# Fitting a minibinder to a strand and a helix of a phage protein

The site on this phage protein poses two chemical problems at once. An exposed strand needs backbone hydrogen-bond partners, while the neighboring helix mixes greasy side chains with charged and polar ones. A 71-residue minibinder has to accommodate both. All structures here are computed, and each outcome reflects a model's rating of the interface, not a measurement.

Target sequence: MEKEFKIKYNISTDGGFEVPEEDQERLNDVIMIDISNKIIQGYREGELCESLMDQFDEVETFYRGWWSIEEVHKVHEYRVFWINGVNDIEDIIVKESSESAAIQYFKDHYPNKRYHHLEKI

Starting binder: GEIIITLKGIKELAKLIAAFYEENGLPANFDPDDPSSAEELSLPFDPKEDPELYEEYLRLIKDFWNAQESQ

Here is the predicted structure of the unmutated complex.
């Protein structure tokens, strides 16, 4: 799976006034242009979190936009199997980002259980 | 609002913007195959002076992001 990034964005006003619906749509368009221009510069997490739309300061109603981008680390479900003494194999579901992380989770939380194998669900 | 994009999608966006610049005779200030080459990417024209070009650019951007969400 190719790397994925989640972008969050928001528009607000000084003083907590509600943004009219028609301005919200227009300002969403402006913030998406800002996002588009800046993410293609290869900004890292943190550098992209504080993009301000200060250019709206010169509009009749002061609006402030922000956005951030961060890499999404997908969480997968793993069925981890262990040996319950006499030929019984039991399992639990572990939510982790990789097989090795799921195995480590199992070993950390069930140190007295003998790990056998796992399956990605 | 929230939206998801892949690294491949970011590179495709850069190519779309570069193509728009070329089609409209705008100065290119970055390499679309190396987006990190741009120091700061901003609009190379004033929206107040060319509102039709701005609407065209906005449509390009909106279409791109709408396509990303529908995937």
């Amino acid at each position: 799976m190719e790397k994925e990034f989640k972008i969050k964005y928001n528009i607000s006003t000084d003083g907590g006034f509600e943004v009219p619906e028609e301005d919200q749509e227009r300002l969403n368009d402006v913030i998406m242009i800002d996002i588009s221009n800046k993410i293609i510069q290869g900004y890292r997490e943190g550098e992209l979190c504080e993009s301000l739309m200060d250019q709206f300061d010169e509009v009749e109603t002061f609006y402030r936009g922000w956005w951030s981008i961060e890499e999404v680390h997908k969480v997968h479900e793993y069925r981890v199997f262990w040996i319950n003494g006499v030929n019984d194999i039991e399992d639990i579901i572990v939510k982790e980002s990789s097989e090795s992380a799921a195995i480590q989770y199992f070993k950390d939380h069930y140190p007295n259980k003998r790990y056998h194998h796992l399956e990605k669900i | 609002g929230e939206i998801i994009i892949t690294l491949k999608g970011i590179k495709e966006l850069a190519k779309l913007i570069a193509a728009f610049y070329e089609e409209n005779g705008l100065p290119a200030n970055f390499d679309p195959d190396d987006p990190s080459s741009a120091e700061e990417l901003s609009l190379p024209f004033d929206p107040k002076e060319d509102p039709e070009l701005y609407e065209e650019y906005l449509r390009l951007i909106k279409d791109f992001w709408n396509a990303q969400e529908s995937q």

The binder's first strand pairs with the target's strand, and its two helices and connecting loop lie against the target's helix. Each mutant is built from and compared with the template, the best design so far. Substitutions always refer to the binder.

## 1. I5A

Binder I5, in the strand, makes a backbone hydrogen bond with target F5. Shortening it leaves the prediction essentially level, and the template stays. Alanine keeps the bond, which requires no particular side chain.

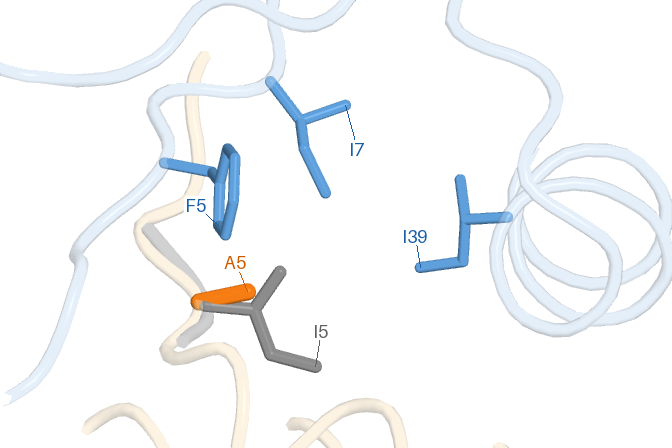
I5A near target F5, I7 and I39, with the old side chain gray, the new one orange and target residues blue. Only one of the repeated predictions is pictured each time, with dashes for its possible hydrogen bonds; the text follows the consensus of the predictions, so the two can differ.

## 2. I10W and W65I

Binder I10, in the first helix, contacts target F5, I39 and I40. Binder W65, in the second, touches target I7, M32 and I39 and hydrogen-bonds to target S36.

The mutant ranks far lower and is dropped. The model cannot place it reliably, so any explanation is tentative: tryptophan may crowd position 10, while isoleucine at 65 lacks the indole's broad face and hydrogen-bond donor.

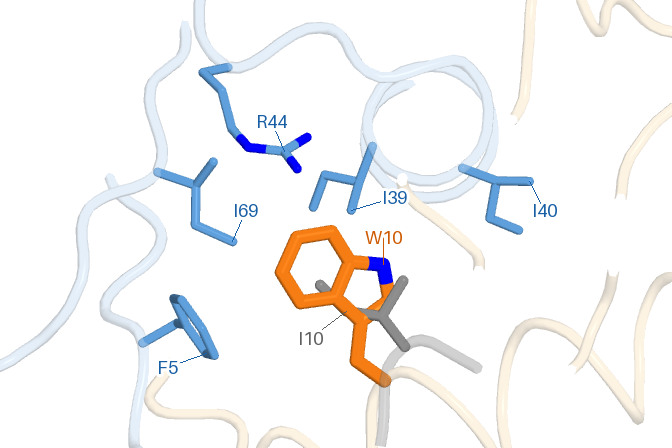
I10W with target F5, I39, I40, R44 and I69.

## 3. K62H

Binder K62, in the second helix, forms a salt bridge with target D29. Histidine is predicted to boost binding and enters the template.

H62 hydrogen-bonds to target D29 and rests against both it and target E25. Nearby, binder E55 gains a salt bridge with target R26, and binder L58 reaches target V30. A compact polar ring may seat this helix better than a flexible lysine.

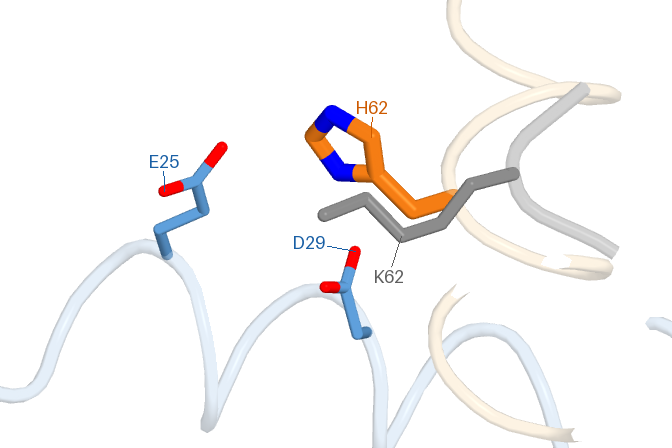
K62H beside target E25 and D29.

## 4. E39R and Y54P

Binder E39, in the loop, has a backbone hydrogen bond to target Q41, and binder Y54, in the second helix, leans on target I33. The pair makes little predicted difference and is not kept.

R39 only grazes target Q41, and P54 has no stable partner. Neither original contact seems essential here.

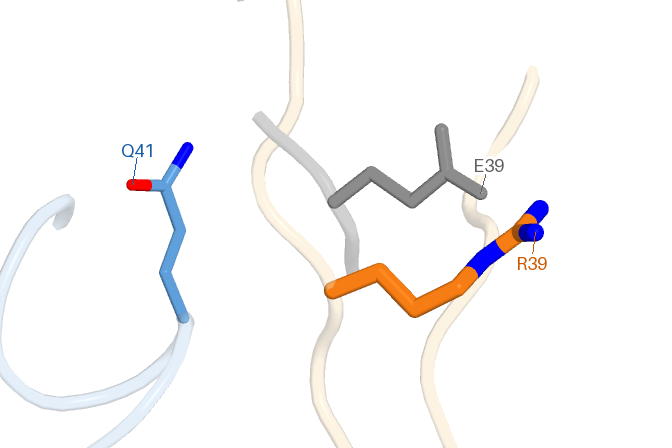
E39R beside target Q41.

## 5. G1W and E55I

Binder G1 begins the strand with a backbone hydrogen bond to target Y9, while binder E55, in the second helix, pairs with target R26. This mutant falls far behind in the prediction and is discarded.

W1 keeps its bond and adds packing against target Y9, but I55 loses the salt bridge, and binder L58 and H62 each shed a contact. A loosened helix is plausible, though the tryptophan could also be responsible.

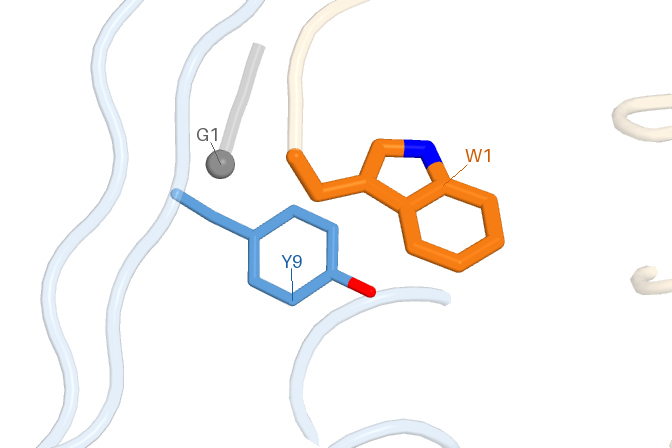
G1W beside target Y9.

## 6. L41R and Y54I

Binder L41, in the loop, nestles against target N37, I40 and Q41, and binder Y54 touches target I33. Replacing both is expected to hurt, so the template stands.

R41 merely brushes target N37, and I54 makes no lasting contact. Since mutant 4 tolerates losing the tyrosine's contact, the missing leucine is the likelier cause.

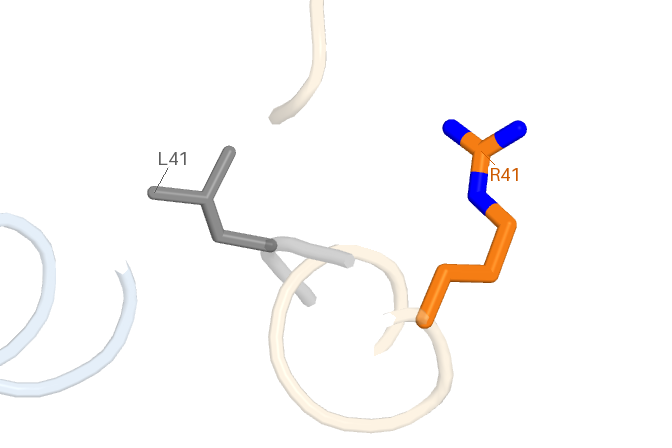
L41R, with the old binder overlaid on the new pose and no target residue near enough to draw.

## 7. I5V and L7E

Binder I5 pairs with the backbone of target F5. Binder L7, starting the first helix, touches target K3 and F5 and makes backbone hydrogen bonds to target E2 and K3. The mutant ranks higher and becomes the template.

V5 keeps its bond and adds contact with target I7, while E7 retains only the contact with target F5. Valine suits strands, and glutamate suits the start of a helix, but the two contributions cannot be separated.

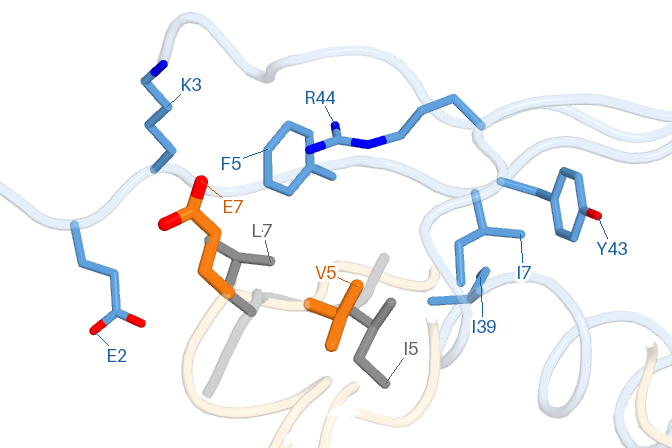
L7E and I5V with target E2, K3, F5, I7, I39, Y43 and R44.

## 8. E39Q and L41S

In the loop, binder E39 and L41 both make backbone hydrogen bonds to target Q41, and L41 also packs against target N37, I40 and Q41. The pair is predicted to diminish binding and is set aside.

Q39 hardly reaches target Q41, and S41 loses its hold. Serine is probably too small and polar to replace leucine's packing.

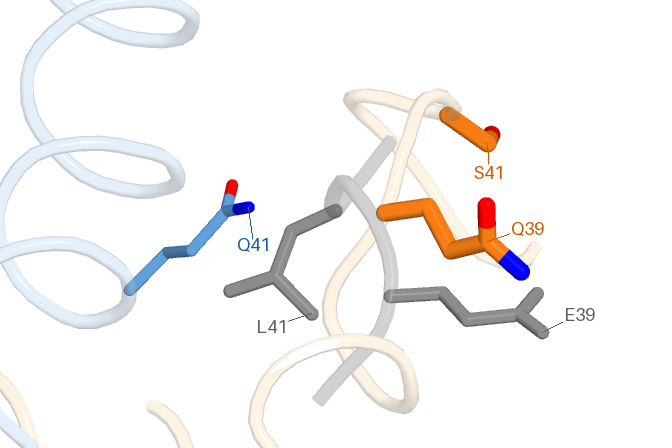
L41S and E39Q near target Q41, with the old binder overlaid on the new pose.

## 9. L41S and P47L

Binder L41 again gives up its place against target N37, I40 and Q41, this time alongside binder P47, a loop residue with no regular partner. The mutant ranks lower, leaving the template unchanged.

Neither new residue engages the target consistently. All three mutants lacking L41 have fallen behind, which suggests that it anchors the loop, although it is never changed alone.

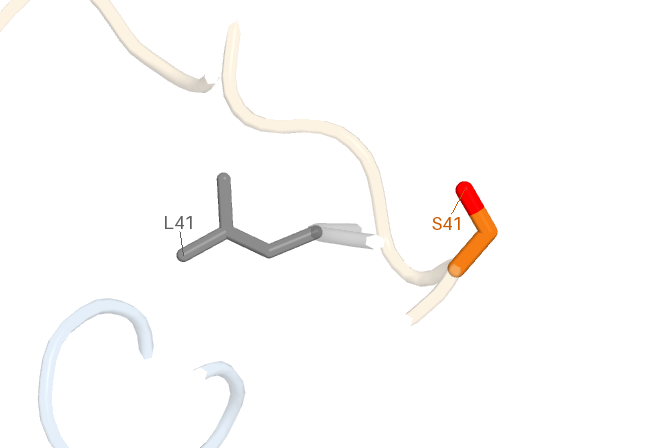
L41S, with the old binder overlaid on the new pose and no target residue within drawing range.

## 10. K48E

Binder K48, in the loop, forms a salt bridge with target D54. Reversing the charge is predicted to be roughly neutral, and lysine stays.

E48 has no persistent contact. The bridge may be worth little because water competes well for exposed charges.

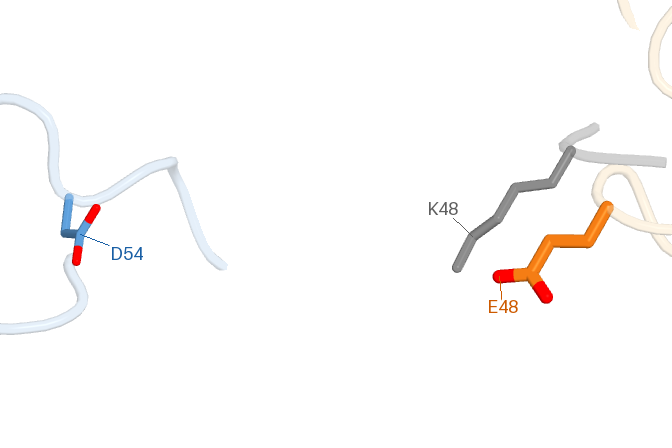
K48E with target D54.

## 11. I4L and P47L

Binder I4, in the strand, touches target E4, while binder P47 has no settled contact. The mutant ranks about even with the template and is not adopted.

L4 rests on target K6 instead, and L47 finds no partner. The strand may simply trade one modest contact for another.

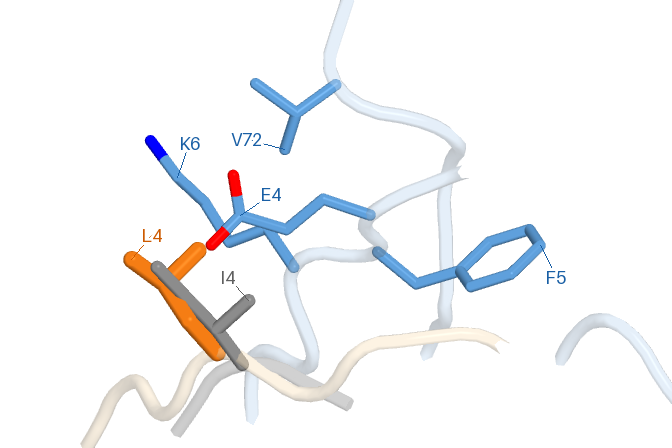
I4L with target E4, F5, K6 and V72.

## 12. I4L and E69A

Binder I4, the neighbor of target E4, now changes together with binder E69, a second-helix residue with no sustained contact. This combination comes out behind in the prediction and is dropped.

L4 again meets target K6, A69 stays uninvolved, and binder E2 loses a salt bridge with target K6. The contrast with mutant 11 hints at E69A, but the contacts do not show how it would act.

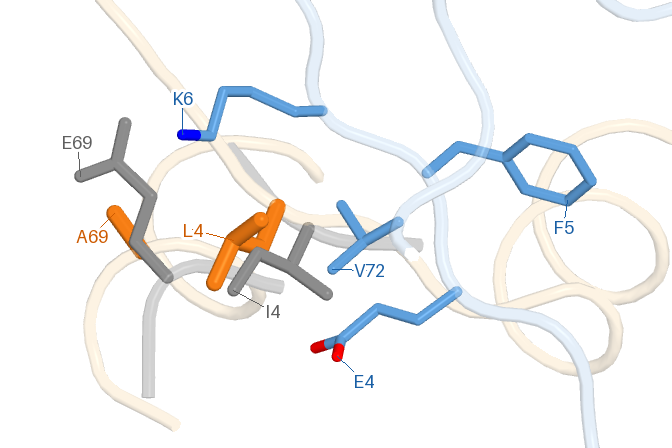
I4L and E69A, with target E4, F5, K6 and V72.

## 13. I61L

Binder I61, in the second helix, sits against target M32 and I33. Leucine leaves predicted binding about where it was, so isoleucine remains.

L61 keeps both contacts and also reaches target S36. This greasy patch seems to accept either shape.

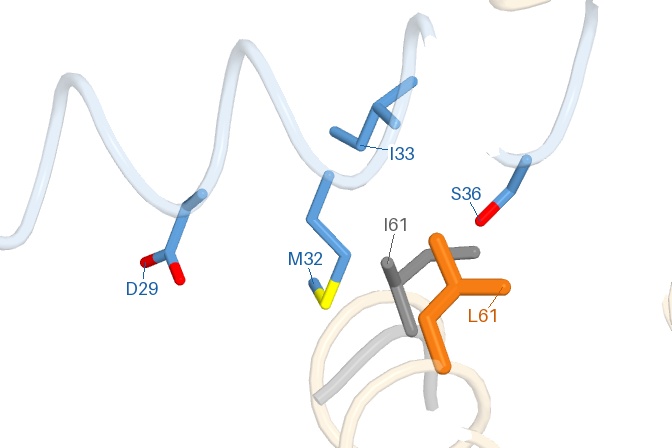
I61L with target D29, M32, I33 and S36.

## 14. E2K and I4A

In the strand, binder E2 forms a salt bridge with target K6, and binder I4 touches target E4. The pair is expected to hurt considerably and is rejected.

Binder K2 only skims target I7, K8 and Y9, and A4 scarcely meets target F5. A positive charge near two target lysines and reduced packing at position 4 could both contribute.

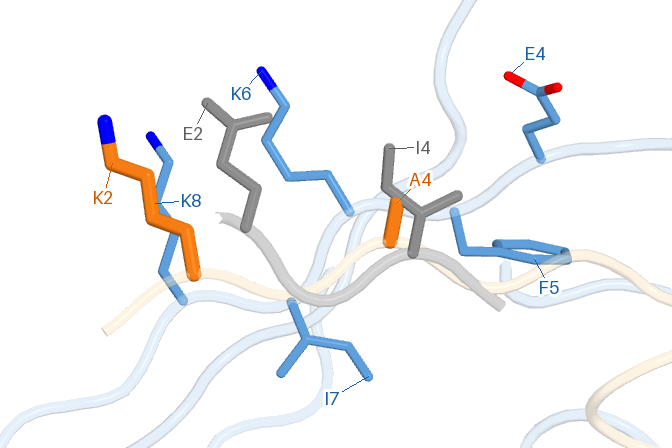
E2K and I4A with target E4, F5, K6, I7 and K8.

## 15. E40G and P47L

Binder E40, in the loop, forms a salt bridge with target K38, while binder P47 has no fixed partner. The mutant comes out ahead in the prediction and is the new template.

Neither new residue holds a contact, but binder I17 gains target S36 and I40, and binder L43 gains target N37. A more flexible loop may let these neighbors settle. P47L brought no gain in mutants 9 and 11, which points toward glycine or the combination.

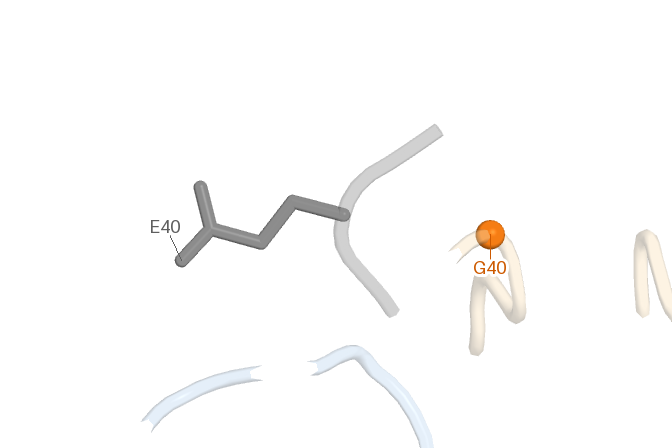
E40G, with the old binder overlaid on the new pose and no target residue close enough to show.

## 16. A38Y

Binder A38, in the loop, lies just within reach of target Q41. Tyrosine is predicted to diminish binding and is not retained.

Y38 packs against target I40, but binder L13 loses target I39 and binder I17 loses target S36. The bulky ring may win its contact by displacing the first helix.

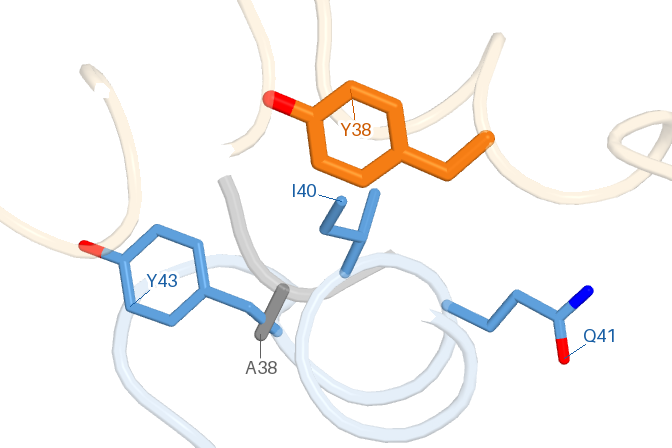
A38Y near target I40, Q41 and Y43, with the old binder overlaid on the new pose.

## 17. V5A

Binder V5 hydrogen-bonds through its backbone to target F5. Alanine ranks lower, so valine stays.

The bond survives, but binder L13, L43 and K48 lose contacts elsewhere. Alanine was neutral in mutant 1, so its cost apparently depends on the surrounding design, and the local contacts do not explain it.

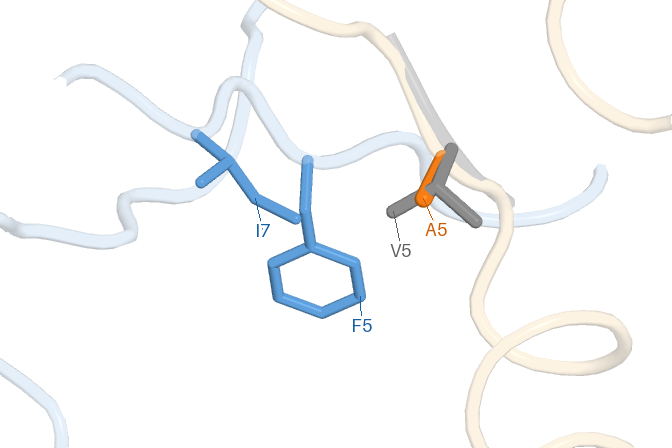
V5A beside target F5 and I7.

## 18. L58M and I61K

In the second helix, binder L58 covers target D29, V30 and I33, and binder I61 touches target M32, I33 and S36. The pair is predicted to diminish binding sharply and is discarded.

M58 loses target V30. K61 gains a salt bridge with target D29 but still lies against target M32 and I33. Putting a charge on that greasy patch may cost more than the bridge returns, though methionine may share the blame.

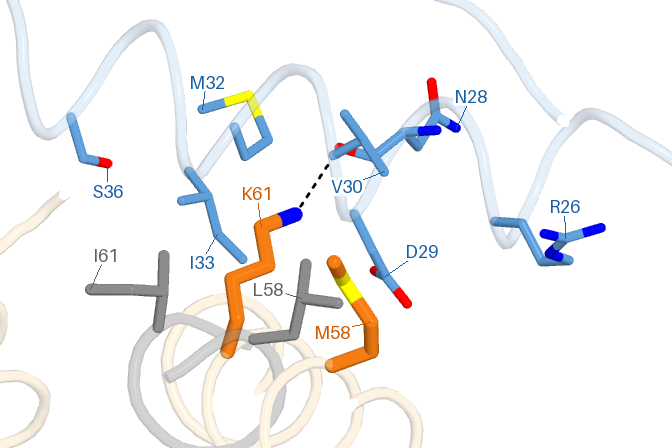
I61K and L58M with target R26, N28, D29, V30, M32, I33 and S36.

## What this target wants

Mutant 15 is the best design, carrying I5V, L7E, E40G, P47L and K62H. It ranks far above the start, with a confidently modelled interface.

Final binder: GEIIVTEKGIKELAKLIAAFYEENGLPANFDPDDPSSAEGLSLPFDLKEDPELYEEYLRLIHDFWNAQESQ

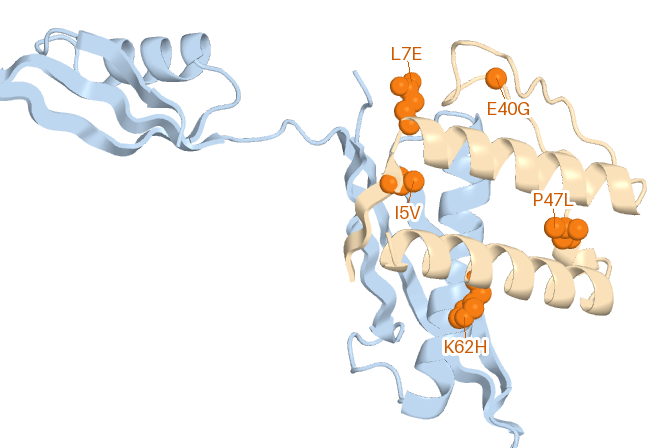
The final complex, with the target pale blue, the binder pale orange and side chains that differ from the start as orange spheres.

The predictions favor a binder strand whose positions 1, 3 and 5 pair with the backbone of target Y9, I7 and F5. In the best design, position 2 is acidic beside target K6, and positions 4 and 5 are branched and nonpolar.

Along the target's helix, they favor aliphatic side chains at binder positions 10, 13, 17, 41, 58 and 61, with W65 spanning target I7, M32 and I39. Polar partners line this core: binder H62 meets target D29, binder E55 meets target R26, and binder Y57 meets target N37. Of these, only H62 is tested alone.

The predictions discourage bulk at binder position 38 and, on the evidence of paired substitutions, polar replacements for L41, lysine at 2 or 61, and changing I10 and W65 together. The loop's salt bridges appear dispensable, and a new contact is no bargain if it disturbs the packing around it.